The target was a response regulator from Alphaproteobacteria.

Target sequence: MCHVLVIEDEPMIAEIICDFLRDEGATSFDVAETADDAIRMAAAHRPKVITSDIRLAKGRGPDAVNVIRARHGELPTIFITGTPDECGPCKYAVAVLAKPFSPLMLADAFSRALAAA

Starting nanobody, numbered sequentially rather than by an antibody scheme: EVQLVESGGGVVQPGRSLRLSCAASGFTVSSYAMHWVRQAPGKGLEWIGNINADGTTWYNPSLKSLVTISRDDSTNTLYLQMNSLRAEDTAIYYCARGTGPDGFFGEFDYWGKGTLVTVSS

Predicted complex (target, then binder):
């Protein structure tokens, strides 16, 4: 079982991330469009891996991830973003994928996240 | 002025194939990542796939066995071939231009007005 939390406020991008990760072995997903929803969903169903944008319409992905990791332990995290320089302290992340990214880059990052999980 | 005009939509029977066209003007289609996106009635946008400037194609995994994207540089036209159409493929189909020569996705800076495909017996 591999539950993934996808923090992304563009529904089309979130859906395609889920579709590609399903091909790579993810079994279930929560999609959070805001930092607050991400925190709530992680509490309701603890993810094995987190993927997150940095900028959201409401809040920042790294801030939500920091809260989630403080509450639920270290969780492998992949950032997927058009603003990779704005991650802040993101050295704990398995990968920071700059948009645009390829499906191969996502698959490699996810494989490494699963290994760290 | 950049324009994208989709054509080739219409009513088609289940199990049939259909090729959509996207005529581009105001830019060279082979200089950008070009995308197809669809929206079924009452649903959100669904990315179908793209063709990058270098000719590399990527497809939504849920659709990749059913669709092929190509372009004709001599006519500055993008194509979407769809096979084995089902009722759930009923949608407005849009072509869209990416902001640069490659990219799985990101921002699209120009969109067509769409062409309606209805799959119905």
């Amino acid at each position: 079982m591999c539950h993934v939390l996808v923090i992304e406020d563009e529904p089309m991008i979130a859906e395609i991330i889920c579709d590609f990760l399903r091909d790579e072995g993810a079994t279930s997903f929560d999609v959070a469009e805001t930092a607050d929803d991400a925190i709530r969903m992680a509490a309701a169903h603890r993810p094995k891996v987190i993927t997150s944008d940095i900028r959201l319409a409401k809040g920042r992905g790294p801030d939500a991830v920091n809260v989630i990791r403080a509450r639920h332990g270290e969780l492998p995290t992949i950032f997927i973003t058009g603003t990779p320089d704005e991650c802040g302290p993101c050295k704990y992340a398995v990968a920071v994928l700059a948009k645009p990214f390829s499906p191969l880059m996502l698959a490699d990052a996810f494989s490494r996240a699963l290994a760290a999980a | 002025e950049v324009q994208l005009v989709e054509s080739g939509g219409g009513v088609v029977q289940p199990g049939r194939s259909l090729r959509l066209s996207c005529a581009a003007s105001g830019f060279t289609v082979s200089s950008y990542a070009m995308h197809w996106v669809r929206q079924a009635p009452g649903k959100g946008l669904e990315w179908i796939g793209n063709i990058n400037a270098d000719g590399t194609t990527w497809y939504n995994p849920s659709l990749k066995s059913l669709v092929t994207i190509s372009r004709d540089d001599s006519t500055n036209t993008l194509y979407l071939q769809m096979n084995s159409l089902r009722a759930e493929d009923t949608a407005i189909y849009y072509c869209a231009r990416g902001t640069g020569p490659d990219g799985f996705f990101g921002e699209f800076d120009y969109w067509g007005k769409g062409t309606l495909v209805t799959v119905s017996s």

However plausible they seem, all structures and binding effects described here were computed, not measured.

## Step 1: Position 105

The edit p.Phe105Leu left predicted binding about the same and was not kept. At this position in the binder's CDR3 loop, leucine touched target Ile13, Ile16 and Phe101 just as phenylalanine had, suggesting that this hydrophobic patch did not require an aromatic partner.

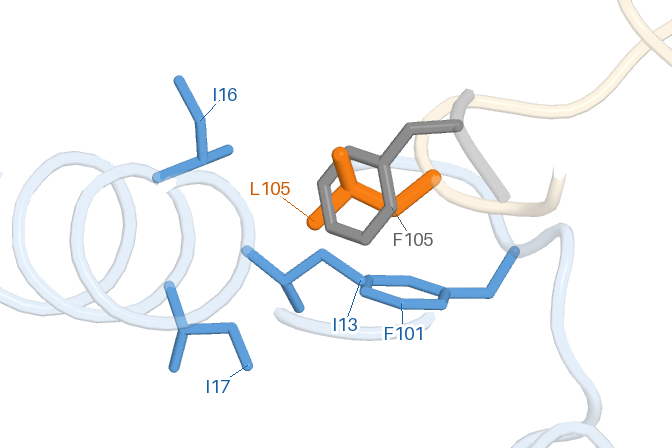
The edit p.Phe105Leu, with the old side chain gray, the new one orange, and target Ile13, Ile16, Ile17 and Phe101 blue. Each close-up shows one of several predicted models, with close polar atoms joined by dashes; the discussion ignores those that don't recur across predictions.

## Step 2: Position 58

With p.Trp58Thr, the nanobody was predicted to bind far more weakly. The CDR2 tryptophan had rested against target Pro103 and Leu104, a nonpolar surface that the small, polar threonine probably could not cover. The variant could not be placed reliably on the target.

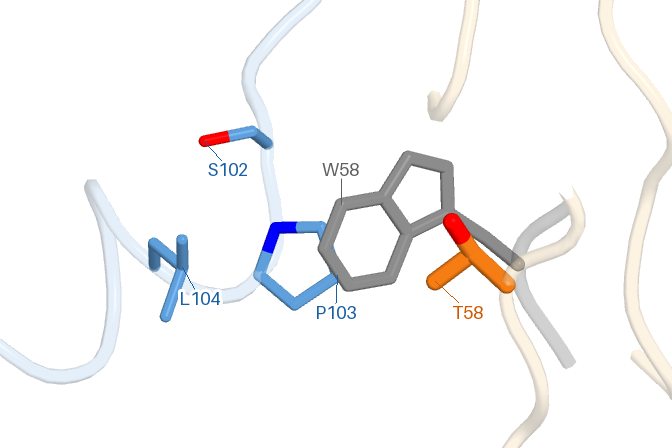
The edit p.Trp58Thr beside target Ser102, Pro103 and Leu104.

## Step 3: Positions 102 and 103

The pair p.Asp102Tyr/p.Gly103Ser caused a large predicted loss. Both original CDR3 residues had only grazed target Pro100. With no dependable model of the new complex, the effect of adding a ring could not be separated from that of removing a flexible glycine.

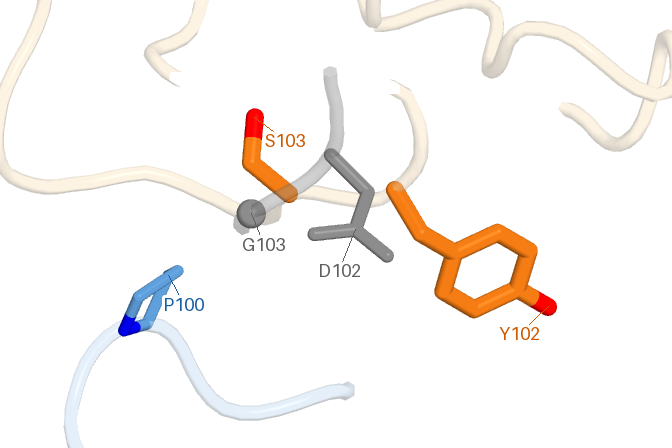
The edits p.Asp102Tyr/p.Gly103Ser near target Pro100.

## Step 4: Positions 103 and 105

The variant p.Gly103Trp/p.Phe105Tyr was a much poorer predicted binder than the starting design. Tryptophan added bulk where glycine had skimmed target Pro100, while tyrosine added a hydroxyl to a ring that had faced target Ile13, Ile16 and Phe101. Crowding or a buried polar group might have been responsible, but the new geometry was uncertain.

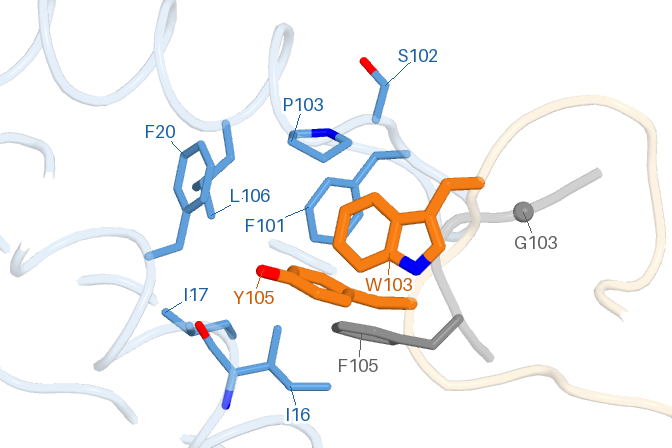
The edits p.Gly103Trp/p.Phe105Tyr with target residues including Ile16, Ile17, Phe20 and Phe101.

## Step 5: Positions 102 and 105

Combining p.Asp102Tyr/p.Phe105Leu gave a predicted gain, and this became the best design so far. Binder Tyr102 packed against target Pro100, which aspartate had hardly reached. Binder Leu105 retained target Ile16 and Phe101, exchanged Ile13 for Ile17, and made a backbone hydrogen bond to target Lys99. Elsewhere, binder Trp58 shifted from target Leu104 to Ser102, and binder Asn60 stopped packing against target Ile16.

Since leucine alone had been neutral, tyrosine appeared to supply the gain, at least in leucine's company; aromatic rings often sit well against proline. In hindsight, step 3 may have suffered from losing the glycine or from pairing tyrosine with the larger Phe105 in the loop.

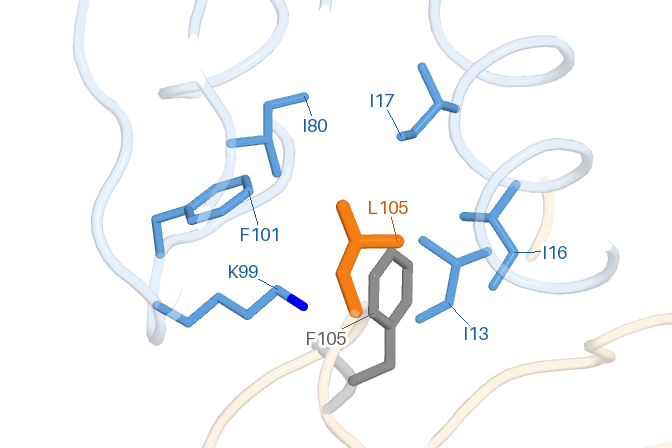
The edit p.Phe105Leu among target Ile13, Ile16, Ile17, Ile80, Lys99 and Phe101.

## Step 6: Positions 52 and 105

Against the new best design so far, p.Asn52Asp/p.Leu105Phe was predicted to be very harmful. Binder residue 52, in CDR2, had no stable contact in either form. The restored phenylalanine held on to target Ile16 but lost Ile17, Phe101 and the bond to Lys99. Binder Trp58 slid back from target Ser102 to Leu104, and binder Asn60 lost a hydrogen bond to target Asp19. The ring seemed to fit poorly now, although the added charge could also have mattered.

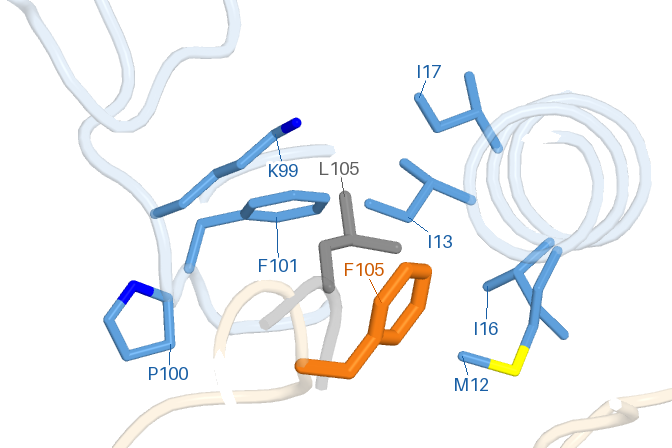
The edit p.Leu105Phe with target residues including Ile16, Ile17, Lys99 and Phe101.

## Step 7: Positions 102 and 103

The edits p.Tyr102Arg/p.Gly103Tyr sharply weakened predicted binding. A flexible, charged side chain replaced the ring on target Pro100, and a ring replaced the neighboring glycine. No reliable complex emerged, but moving the tyrosine one place along CDR3 apparently did not preserve its role.

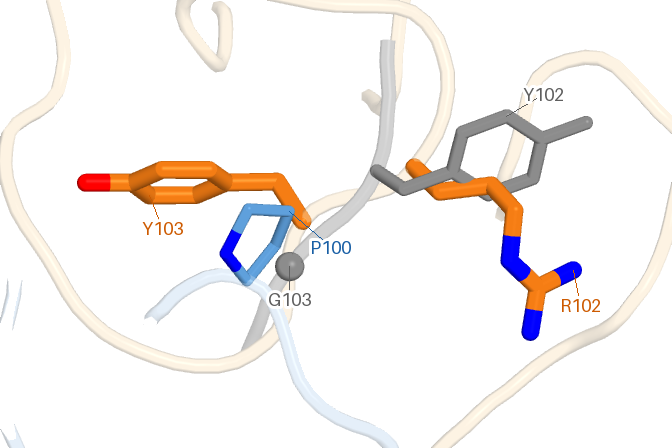
The edits p.Tyr102Arg/p.Gly103Tyr beside target Pro100.

## Step 8: Positions 59 and 103

Introducing p.Tyr59Phe/p.Gly103Leu led to a large predicted loss. Binder Tyr59 had brushed target Phe20, and binder Gly103 target Pro100. Such faint contacts explained little, and the variant's placement was unclear. Every replacement of Gly103 had accompanied a loss, however, hinting that the loop needed its small size or backbone freedom.

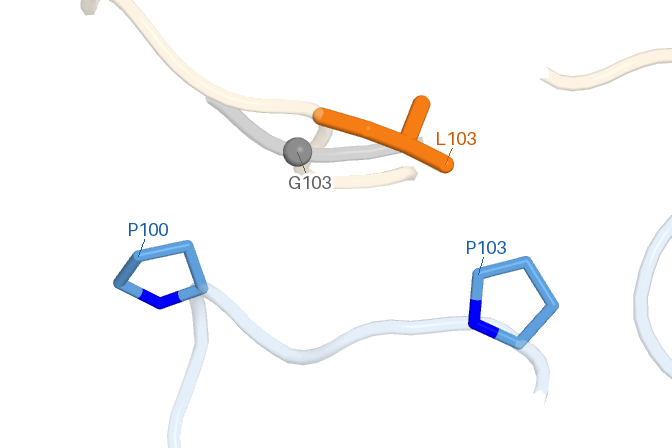
The edit p.Gly103Leu, overlaid on the earlier design's pose, near target Pro100 and Pro103.

## Step 9: Position 107

The charge reversal p.Glu107Lys produced a far poorer predicted binder. Neither residue made a lasting contact with the target, so the contacts did not explain the result. An indirect effect on CDR3 shape or electrostatics was possible.

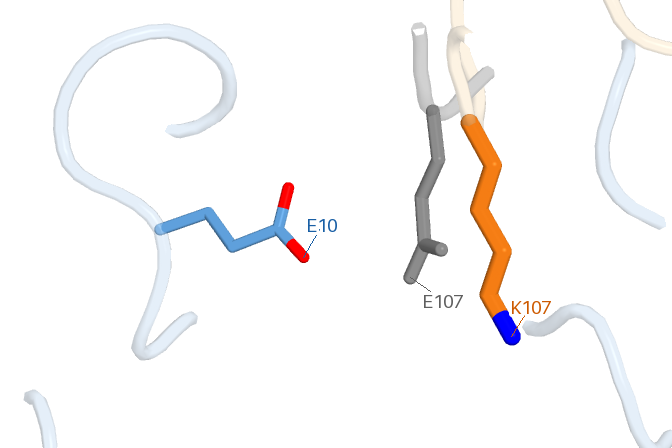
The edit p.Glu107Lys with target Glu10.

## Step 10: Positions 58 and 102

The design carrying p.Trp58Ile/p.Tyr102Met was predicted to bind much more weakly. Binder Trp58 had covered target Ser102 and Pro103, and binder Tyr102 had covered target Pro100. Both replacements were nonpolar, yet no convincing complex formed, suggesting that at least one site needed a broad ring as well as hydrophobicity.

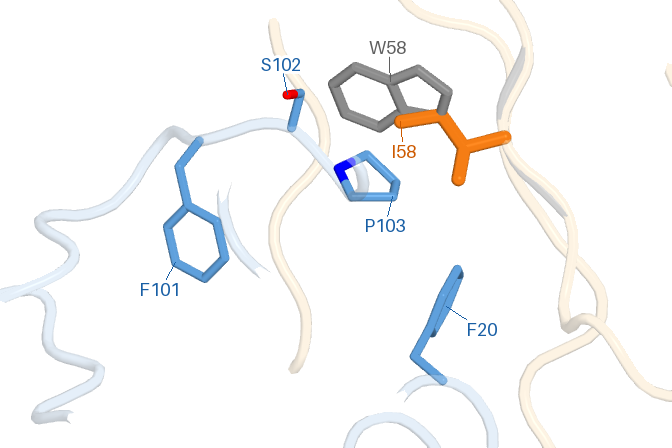
The edit p.Trp58Ile, overlaid on the earlier design's pose, with target Phe20, Phe101, Ser102 and Pro103.

## Step 11: Positions 105 and 107

For p.Leu105Phe/p.Glu107Ala, the predicted loss was large. The variant gave up the leucine lodged against target Ile16, Ile17 and Phe101, together with a glutamate that had no regular partner. Its binding arrangement was unresolved, and earlier steps made either edit a plausible cause.

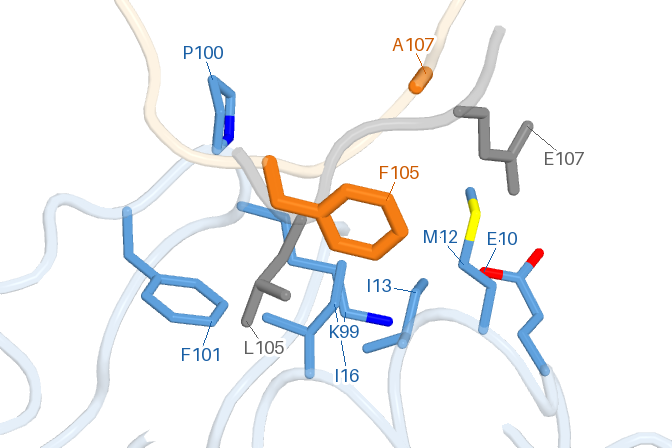
The edits p.Leu105Phe/p.Glu107Ala with target residues including Glu10, Ile16, Lys99 and Phe101.

## Step 12: Position 100

With p.Gly100Leu, the nanobody was predicted to bind more tightly, making it the best design so far. The CDR3 glycine had made no persistent contact, whereas leucine reached target Pro100. Binder Asn60 also gained packing against target Asp19. The new side chain probably helped by burying more of the proline's nonpolar ring, alongside binder Tyr102.

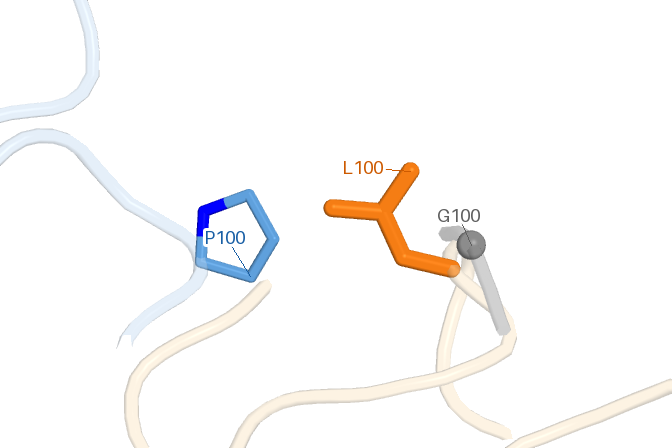
The edit p.Gly100Leu beside target Pro100.

## Step 13: Position 59

On its own, p.Tyr59Phe was predicted to be harmless but offered no gain, and it was not carried forward. This CDR2 ring only brushed target Phe20, with or without its hydroxyl. That tolerance pointed to the glycine replacement as the likelier problem in step 8.

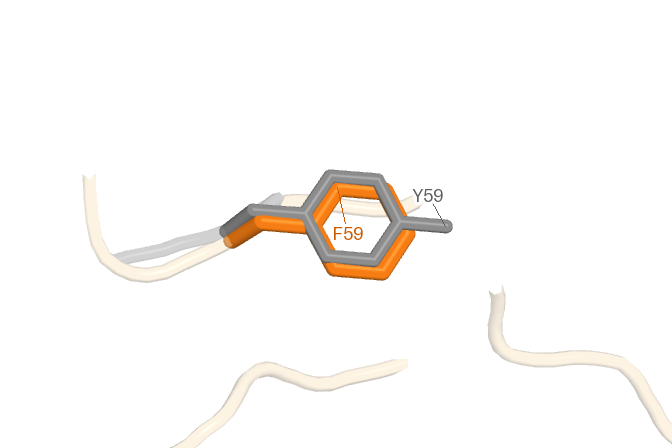
The edit p.Tyr59Phe, with no target residue close enough to draw.

## Step 14: Positions 32 and 105

The pair p.Tyr32Lys/p.Leu105Phe was predicted to be strongly harmful. Binder Tyr32, in CDR1, had no consistent target contact, while binder Leu105 had been seated against target Ile16, Ile17 and Phe101. Disturbing that seat was a reasonable explanation, but the model was unreliable and an effect of lysine could not be excluded.

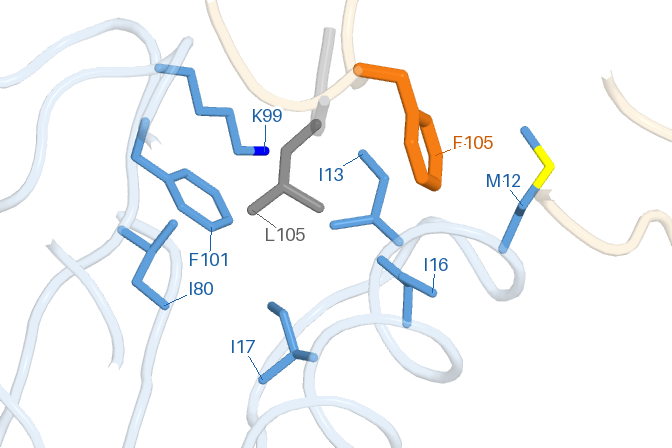
The edit p.Leu105Phe with target residues including Ile13, Ile16, Ile17 and Phe101.

## Step 15: Positions 102 and 105

Making p.Tyr102Asn/p.Leu105Phe yielded a much poorer predicted binder. In the best design so far, binder Tyr102 lay against both Pro100 and Phe101 of the target, and binder Leu105 shared that phenylalanine. A short amide and a larger ring may have disrupted this cluster, though no trustworthy structure showed how.

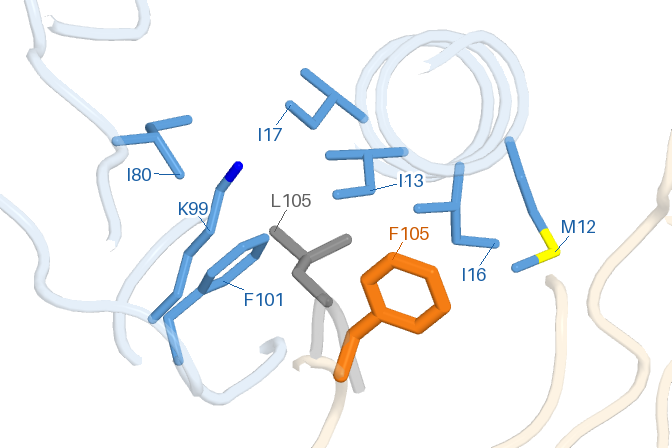
The edit p.Leu105Phe amid target residues including Ile16, Ile17, Ile80 and Phe101.

## Step 16: Positions 102 and 108

After p.Tyr102His/p.Phe108Trp, predicted binding was far weaker. Histidine lost target Phe101 and scarcely met target Pro100. At the end of CDR3, tryptophan kept the contact with target Met12 and added Ile13. Either this extra packing failed to repay the loss of tyrosine, or the larger ring carried a cost of its own.

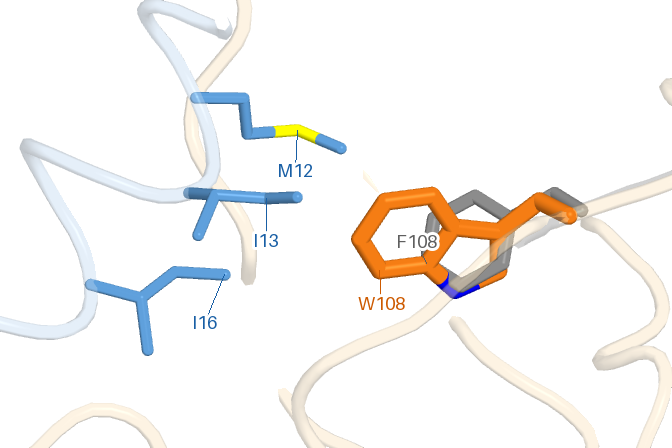
The edit p.Phe108Trp beside target Met12, Ile13 and Ile16.

## Step 17: Position 102

The single edit p.Tyr102Gly brought a large predicted loss. It removed the side chain covering target Pro100 and Phe101 and left no well-defined complex. This isolated the position's importance, probably reflecting lost packing, although glycine may also have loosened the loop.

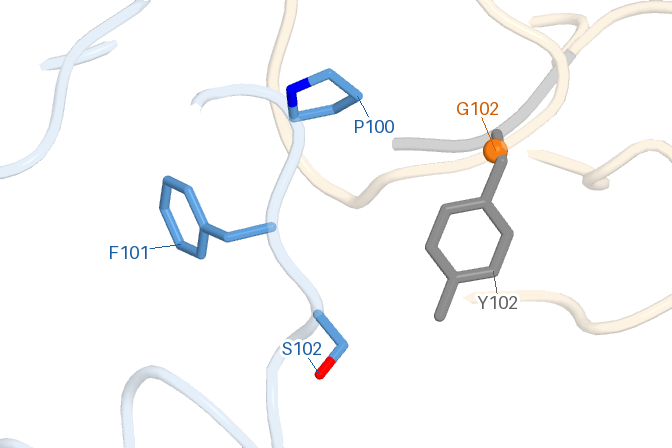
The edit p.Tyr102Gly near target Pro100, Phe101 and Ser102.

## Step 18: Position 105

The variant p.Leu105Asp was predicted to bind far more weakly. Aspartate touched target Pro100 in place of Ile16, Ile17 and Phe101, and the bond to target Lys99 disappeared. Binder Tyr102 came off target Pro100 and Phe101, while binder Phe104 lost target Ser102 but gained a hydrogen bond between its backbone and that of target Phe101. The cost of burying a charge in a hydrophobic patch probably forced the loop to rearrange.

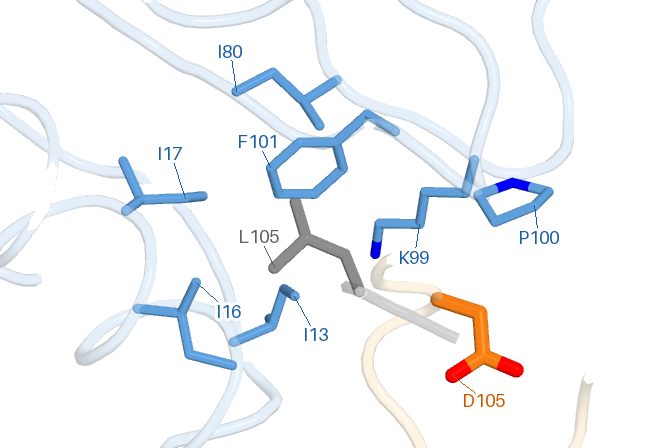
The edit p.Leu105Asp with target residues including Ile16, Ile17, Lys99, Pro100 and Phe101.

## The final design

The best design overall came from step 12 and carried p.Gly100Leu/p.Asp102Tyr/p.Phe105Leu. It was a far better predicted binder than the starting nanobody, with a confidently modelled interface.

Final sequence: EVQLVESGGGVVQPGRSLRLSCAASGFTVSSYAMHWVRQAPGKGLEWIGNINADGTTWYNPSLKSLVTISRDDSTNTLYLQMNSLRAEDTAIYYCARGTLPYGFLGEFDYWGKGTLVTVSS

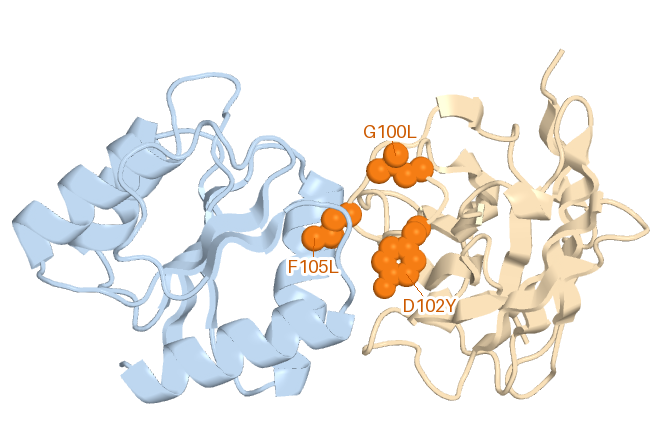
The final complex, with the target pale blue, the binder pale orange, and side chains that differ from the start as orange spheres.

The predictions favored a largely hydrophobic binder surface spanning the target's helical face around Ile16 and its loop around Pro100. In CDR3, that meant leucine at 100 and tyrosine at 102 against target Pro100, with leucine at 105 against target Ile16, Ile17 and Phe101. In CDR2, it meant the broad ring of Trp58 over target Ser102 and Pro103.

Other contacts were modelled but never tested individually. Binder Phe104 bridged the helix and loop, and binder Val37, Leu45, Trp47 and Phe108 surrounded target Met12. Binder Pro61 met target Asp19, Phe20 and Asp23, beside a hydrogen bond from binder Asn60 to target Asp19 and a salt bridge from binder Lys64 to target Asp23.

Within the binder, the predictions argued against small residues at 58 or 102, a negative charge at 105 and a charge reversal at 107. On the less direct evidence of paired edits, they also favored keeping Gly103 and avoiding phenylalanine at 105 once Tyr102 was in place.